# Designing a minibinder against a polyketide cyclase

The target is a polyketide cyclase from Actinomycetes.

Target sequence: MTLASLQDRLDHLDLVARLGACLDEHRFDDLRALFTDDATVATPGGTADGVDAVVAQATRNHQGYAHLQHRLTDVLVELAGDTGAMRANLAARFATADLETVLELGAVYRLATRRTAGGWRLARLEIVPLWRVGAAPVPVVA

Starting binder sequence: GIIYVEMSDPREIIELKAENEETIAELEREIAESGSGAERAELEEELRDYREALAGVIEAINPALF

This is the structural model for those sequences.
């Protein structure tokens, strides 16, 4: 393992930490520096295509919670030249300011990275949901 | 009409999304073949309900995941 490859691994861990912090701290415009221009975020509910759509989706989904914690753990990093891949466990807890809503989410994040002129960036995030506790009930046509 | 159901397992919500999408496609075909009047209006009301529910189902899959 070289000093350069060690730095690349640390940069990948930093991307994951910064992703969580941007979301938790309502710094949604700062996400642009973490993603490639053509990045995608895919969930079973749909795909955000391009960094503008990524930022818009993150803003919509998080701005209504006063308190957020994305706990991203068990991060595995694989590097191949100018690309990389990661997986992490998400255990998230979000709450409204009045604490009337407390949402707990579990998921697996699968991430792809590319080296850019500005450093390593996320090119793709795929999310595999595992649980949602305390979430609003789901509308069903009866 | 629309009722609200607790679902802690995202796989149930993903299945509901697919079922709603299939029903919407069926309703769209029926409306395309319908005449005017009360029968068409009832189909269009049902379609509005499914579209509204589908939007909420998608939000239930996506929130806070990203």
């Amino acid at each position: 393992m070289t000093l350069a490859s060690l730095q690349d691994r640390l940069d990948h861990l930093d991307l994951v930490a910064r992703l969580g912090a941007c979301l938790d701290e309502h710094r949604f415009d700062d996400l642009r520096a973490l993603f490639t221009d053509d990045a995608t975020v895919a969930t079973p509910g749909g795909t955000a295509d391009g960094v503008d759509a990524v930022v818009a989706q993150a803003t919509r989904n998080h701005q209504g919670y006063a308190h957020l914690q994305h706990r991203l753990t068990d991060v595995l990093v694989e590097l191949a030249g100018d690309t990389g891949a990661m997986r992490a466990n998400l255990a998230a807890r979000f709450a409204t300011a009045d604490l009337e809503t407390v949402l707990e989410l579990g998921a697996v994040y699968r991430l792809a990275t590319r080296r850019t002129a500005g450093g390593w960036r996320l090119a793709r995030l795929e999310i595999v949901p595992l649980w949602r506790v305390g979430a609003a009930p789901v509308p069903v046509v009866a | 009409g629309i009722i609200y159901v607790e679902m802690s397992d995202p796989r149930e919500i993903i299945e509901l999304k697919a079922e709603n999408e299939e029903t919407i496609a069926e309703l769209e075909r029926e409306i395309a073949e319908s005449g005017s009047g009360a029968e068409r209006a009832e189909l269009e009301e049902e379609l509005r309900d499914y579209r509204e529910a589908l939007a909420g189902v998608i939000e239930a899959i996506n929130p806070a995941l990203f």

All structures and outcomes described here come from a predictive model rather than from measurement, and real binding may differ.

## The binder's first helix and C-terminal end

Step 1 is Ile14Met, in the binder's first helix, where the isoleucine rests against the target's Pro44. The variant scores below the parent sequence, which at this point is the starting design. Methionine still touches Pro44, so the contacts do not explain the difference. Perhaps the compact, branched isoleucine fits the proline ring better than a long, flexible chain does.

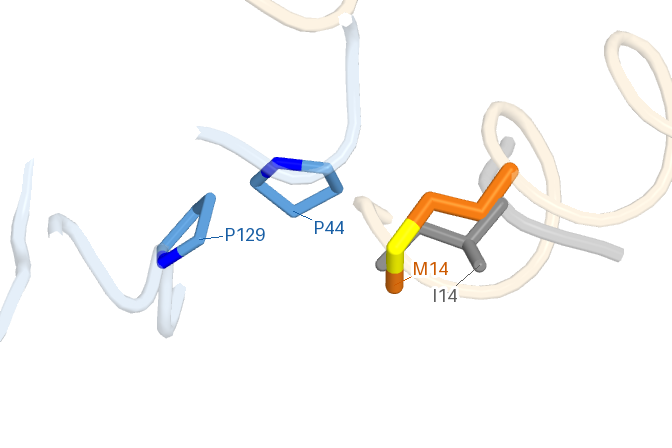
Ile14Met beside the target's Pro44 and Pro129, with the old side chain in gray, the new one in orange and target residues in blue. Only one of the repeated predictions is pictured each time, with dashes for its possible hydrogen bonds; some don't hold up in repeat predictions, and the text doesn't count them.

In step 2, Asn62Val replaces an asparagine in the binder's second helix that hydrogen-bonds to the target's Thr43 and lies against its Gly45. Predicted affinity falls sharply, and the mutation is dropped. The model cannot place this variant reliably, so there are no new contacts to read. Valine's side chain cannot form hydrogen bonds, and losing the link to Thr43 is a plausible cause.

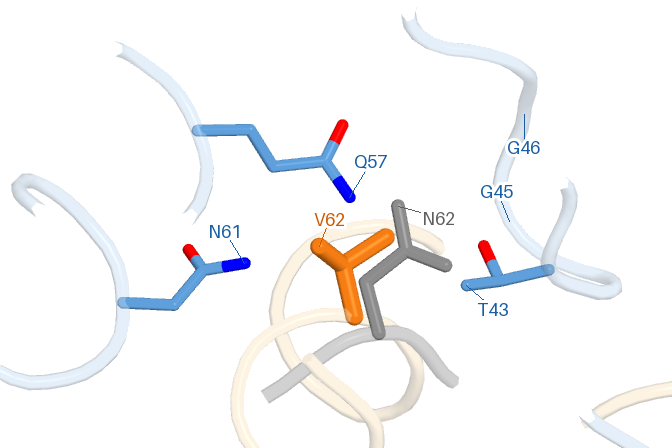
Asn62Val with the target's Thr43, Gly45, Gly46, Gln57 and Asn61.

Step 3 moves into the binder's tail, the loop at its C-terminus, with Pro63Asp. The proline only grazes the target's Asn61 and Leu105. This variant comes out ahead in the prediction and becomes the parent sequence. Asp63 hydrogen-bonds to the target's Tyr65, and the binder's Phe66 gains a contact with the target's Ile127. A carboxylate is a good partner for a tyrosine hydroxyl, and removing the rigid proline may also help the tail settle.

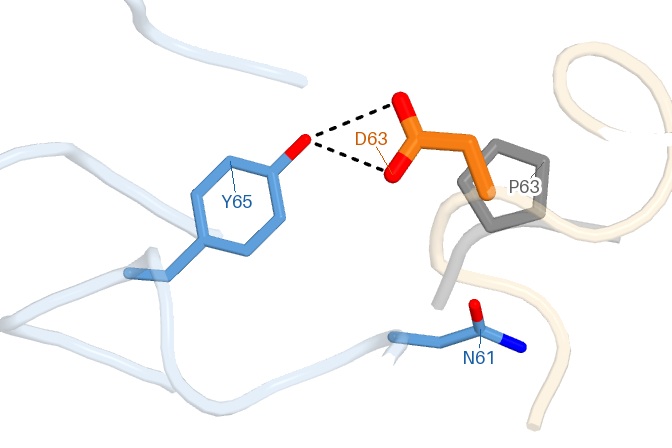
Pro63Asp with the target's Asn61 and Tyr65.

Step 4, Lys17Trp, changes a first-helix lysine that lies against the target's Gly45. The result is a large decrease in predicted affinity, so lysine stays. Tryptophan touches both Pro44 and Gly45 of the target, and new contacts appear with the target's Ala135 and Ala136 and the backbone of Gly45. However, the binder's Met7 and Ser8 lose their backbone hydrogen bonds to the target's Arg132, and its Pro10 leaves the target's Leu130. The bulky ring probably shifts the helix and the loop before it.

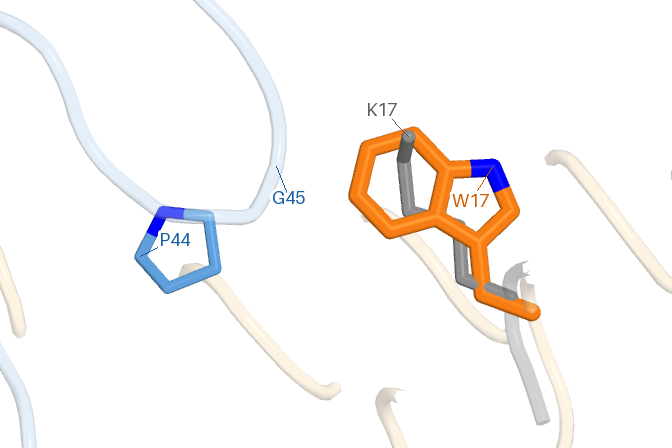
Lys17Trp with the target's Pro44 and Gly45.

## The paired strand and the second helix

Step 5 is Tyr50Gln. This tyrosine, in the binder's second helix, leans on the target's Val141. Predicted affinity is essentially unchanged, and the parent sequence stands. Glutamine reaches the same valine, which suggests that this contact does not need an aromatic ring.

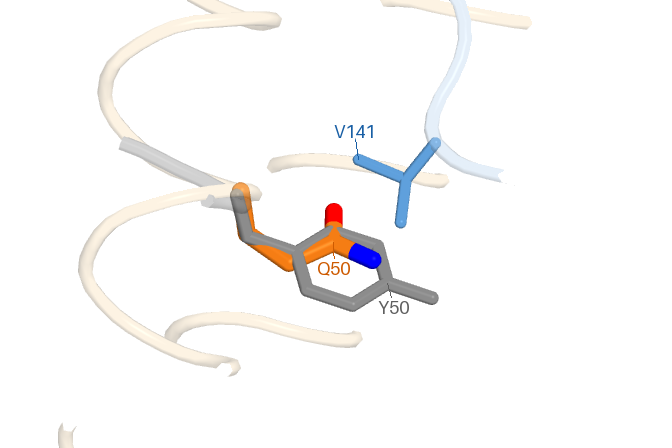
Tyr50Gln with the target's Val141.

Step 6, Ile3Tyr, lies in the binder's N-terminal strand, which pairs with the target's C-terminal strand. Ile3 makes a backbone hydrogen bond with the target's Val140 and touches its Ala142. The variant scores level with the parent sequence and is not kept. Tyrosine preserves the bond and spreads over the target's Val140, Val141 and Ala142. Elsewhere, the binder's Val57 picks up the target's Val138 and Pro139, while its Phe66 loses the target's Leu19. The backbone pairing, which either residue can supply, seems to matter more than added side-chain contact.

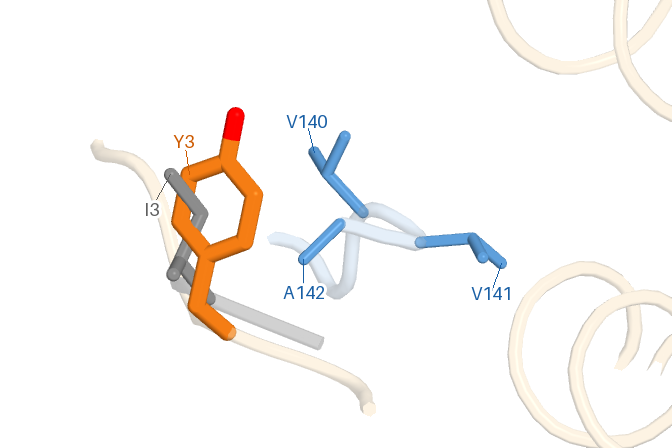
Ile3Tyr with the target's Val140, Val141 and Ala142.

In step 7, Ile61Trp alters a second-helix residue that sits on the target's Pro44 and Gly45. It comes out behind in the prediction and is set aside. Tryptophan keeps those contacts and extends to the target's Pro129, and the binder's Val57 meets the target's Val138. More contact is evidently no guarantee of a better fit. The target's loop may leave too little room for so large a ring.

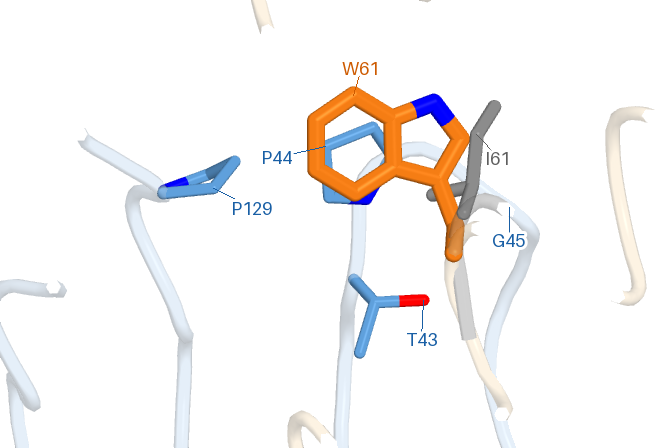
Ile61Trp with the target's Thr43, Pro44, Gly45 and Pro129.

Step 8 is Glu6Asp, just after the binder's strand, where glutamate only brushes the target's Pro137. The prediction hardly moves, and Glu6 remains. Aspartate is just as loosely engaged. Shortening a peripheral side chain while keeping its charge probably alters little that the target can sense.

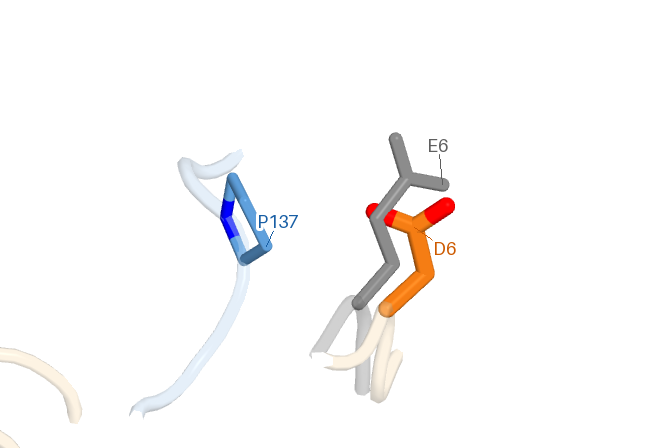
Glu6Asp with the target's Pro137.

## The binder's tail and the loop after its strand

Step 9, Ala64Leu, enlarges a residue in the binder's tail that touches the target's Phe94. Predicted affinity decreases, and the mutation is not carried forward. Leucine lies against the target's Leu105 and Arg132 instead. The hydrogen bonds from the binder's Asn62 to the target's Thr43 and from the binder's Asp63 to the target's Tyr65 both disappear. The larger side chain likely pushes the tail out of register with these polar partners.

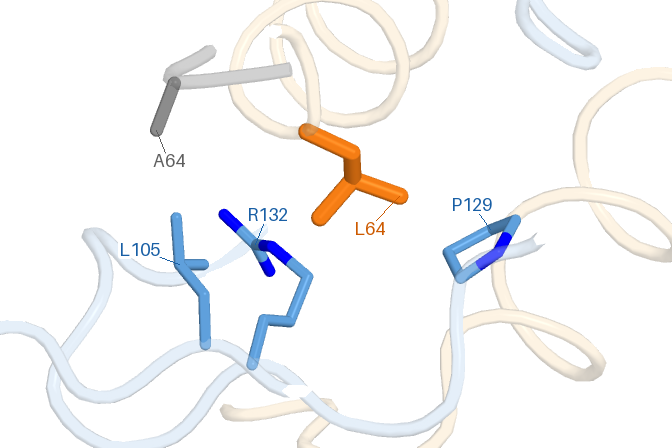
Ala64Leu with the target's Leu105, Pro129 and Arg132, the old binder overlaid on the new pose.

Step 10 is Ser8Gly, in the loop after the binder's strand. Ser8 forms a backbone-to-backbone hydrogen bond with the target's Arg132. The variant scores about the same as the parent sequence, which is retained. Glycine makes only glancing contact with Arg132, and the binder's Met7 also loses its bond to that residue. Since the same bonds vanish in step 4, their loss alone is unlikely to account for the large fall there.

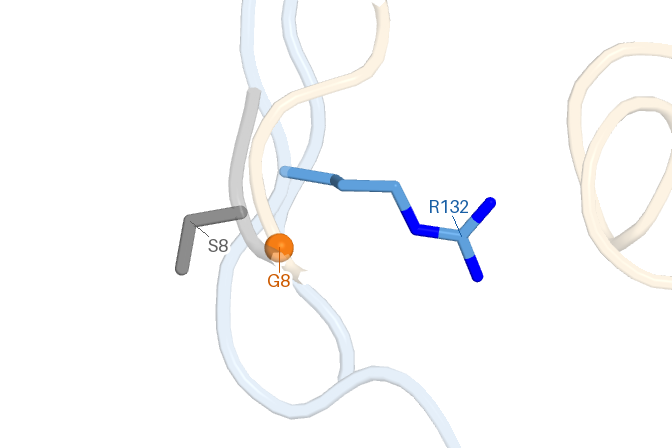
Ser8Gly with the target's Arg132.

Step 11, Ala64Gly, removes the methyl group with which the binder's Ala64 touches the target's Phe94. Predicted affinity rises, and Gly64 joins Asp63 in the parent sequence. The glycine backbone hydrogen-bonds to the target's His62 and to the backbone of its Asn61, while the binder's Phe66 gives up its own bond to that asparagine. Glycine can adopt backbone angles that other residues find costly. Read with step 9, this suggests a tight bend where a side chain gets in the way.

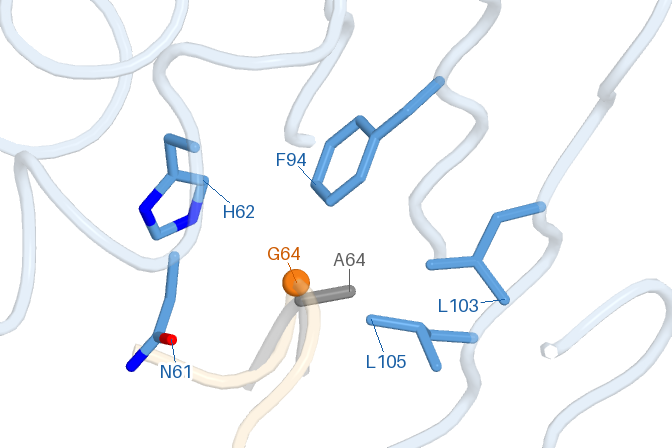
Ala64Gly with the target's Asn61, His62, Phe94, Leu103 and Leu105.

In step 12, Leu65Glu changes the next residue of the binder's tail, which nestles against the target's Thr43, Ile127 and Pro129. The variant scores far below the parent sequence and is discarded. Glutamate keeps Ile127 and makes a backbone hydrogen bond to the target's Tyr109, but loses Thr43 and Pro129. The binder's Asn62 and Phe66 gain backbone bonds to the target's Asn61, while its Met7 loses the bond to the target's Arg132. The likely problem is the cost of stripping water from a charged group in a largely nonpolar site.

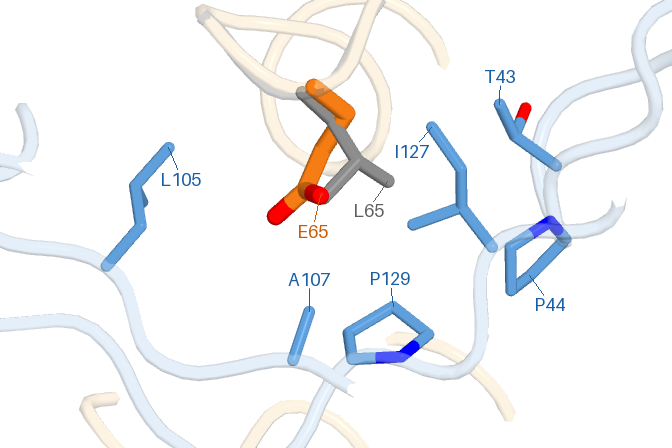
Leu65Glu with the target's Thr43, Pro44, Leu105, Ala107, Ile127 and Pro129.

Step 13 is Phe66Leu, at the tip of the binder's tail. The phenylalanine occupies a hydrophobic pocket lined by the target's Leu23, Phe35, Val41, Val54, Ala58, Leu125 and Ile127. Predicted affinity holds roughly steady, and Phe66 stays. Leucine keeps most of this lining, loses Val54 and Ile127, and adds the target's Leu19 and a backbone hydrogen bond to its Gln57. The binder's Asn62 and Leu65 gain backbone bonds to the target's Asn61, though Leu65 leaves the target's Pro129. The pocket appears to accept aliphatic as well as aromatic bulk.

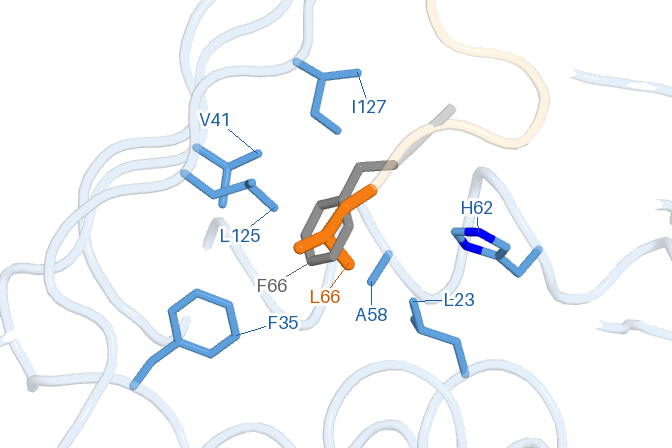
Phe66Leu with the target's Leu23, Phe35, Val41, Ala58, His62, Leu125 and Ile127.

## The binder's N-terminal region

Step 14, Ser8Glu, returns to the binder serine whose backbone pairs with the target's Arg132. The variant comes out even in the prediction and is not adopted. Glutamate keeps the backbone bond, but no salt bridge with the arginine appears. Elsewhere, the binder's Asp49 touches the target's Val141. With serine, glycine and glutamate all scoring alike, the side chain here seems to contribute little.

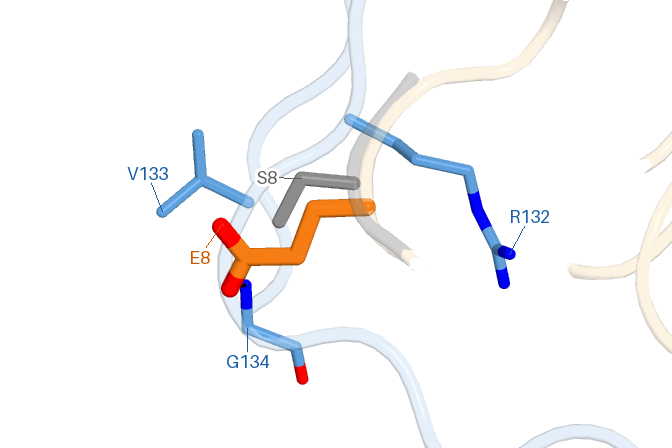
Ser8Glu with the target's Arg132, Val133 and Gly134.

Step 15 is Gly1Met, at the start of the binder's strand, where glycine makes a backbone hydrogen bond with the target's Ala142. There is no appreciable change in predicted affinity, so the parent sequence is kept. Methionine makes the same bond and adds no contact, presumably because its side chain is left exposed.

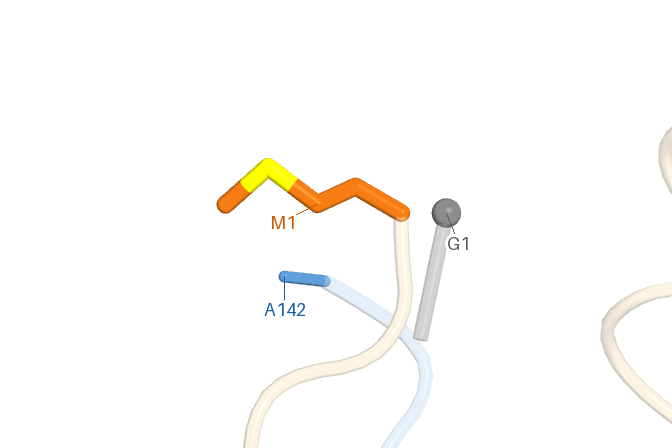
Gly1Met with the target's Ala142.

Step 16, Ile14Leu, swaps the binder isoleucine resting on the target's Pro44 for its isomer. Predicted affinity falls, and isoleucine remains. Leucine still touches Pro44, but the binder's Lys17 loses the target's Gly45, while the binder's Leu16 gains the target's Val140. Neither leucine nor methionine branches at the beta carbon, so isoleucine's particular shape may be what seats this helix.

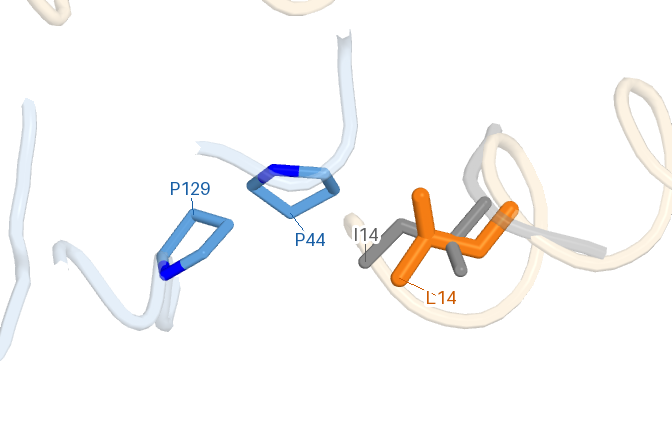
Ile14Leu with the target's Pro44 and Pro129.

## The complete interface

The best design carries Pro63Asp and Ala64Gly. It scores far above the starting design, and its interface is predicted with confidence.

Final binder sequence: GIIYVEMSDPREIIELKAENEETIAELEREIAESGSGAERAELEEELRDYREALAGVIEAINDGLF

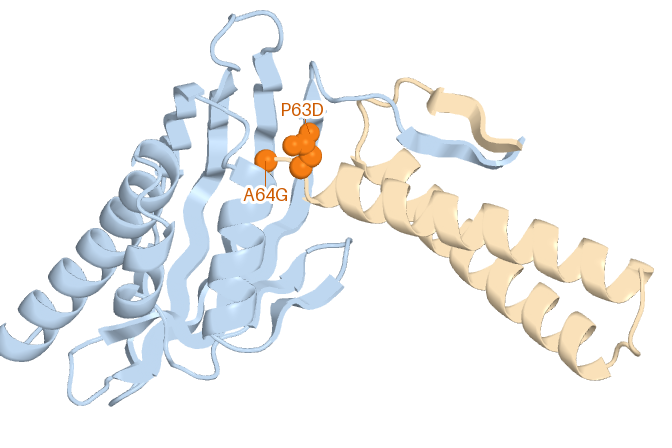
The whole final complex, with the target in pale blue, the binder in pale orange and the side chains that differ from the start as orange spheres.

The predictions favor a binder tail that is polar at its base and hydrophobic at its tip. Asn62 bonds to the target's Thr43, Asp63 bonds to the target's Tyr65, and Gly64 presents its backbone to the target's Asn61 and His62. Binder position 65 does best with nonpolar leucine against the target's Ile127 and Pro129, and position 66 fills the pocket about equally well with phenylalanine or leucine.

At the target's Pro44 and Gly45, the model prefers the binder's Ile14, Lys17 and Ile61 to every replacement tried. The binder's strand pairs with the target's Val138, Val140 and Ala142 through backbone hydrogen bonds. Binder positions 1, 3, 6, 8 and 50 tolerate the mutations tested but gain nothing from them.

The predictions argue against tryptophan at binder positions 17 and 61, methionine or leucine at 14, valine at 62, a bulky side chain at 64 and a negative charge at 65. What they favor for this target is a close fit around its Pro44 loop and a tail that meets its polar partners while burying its nonpolar end.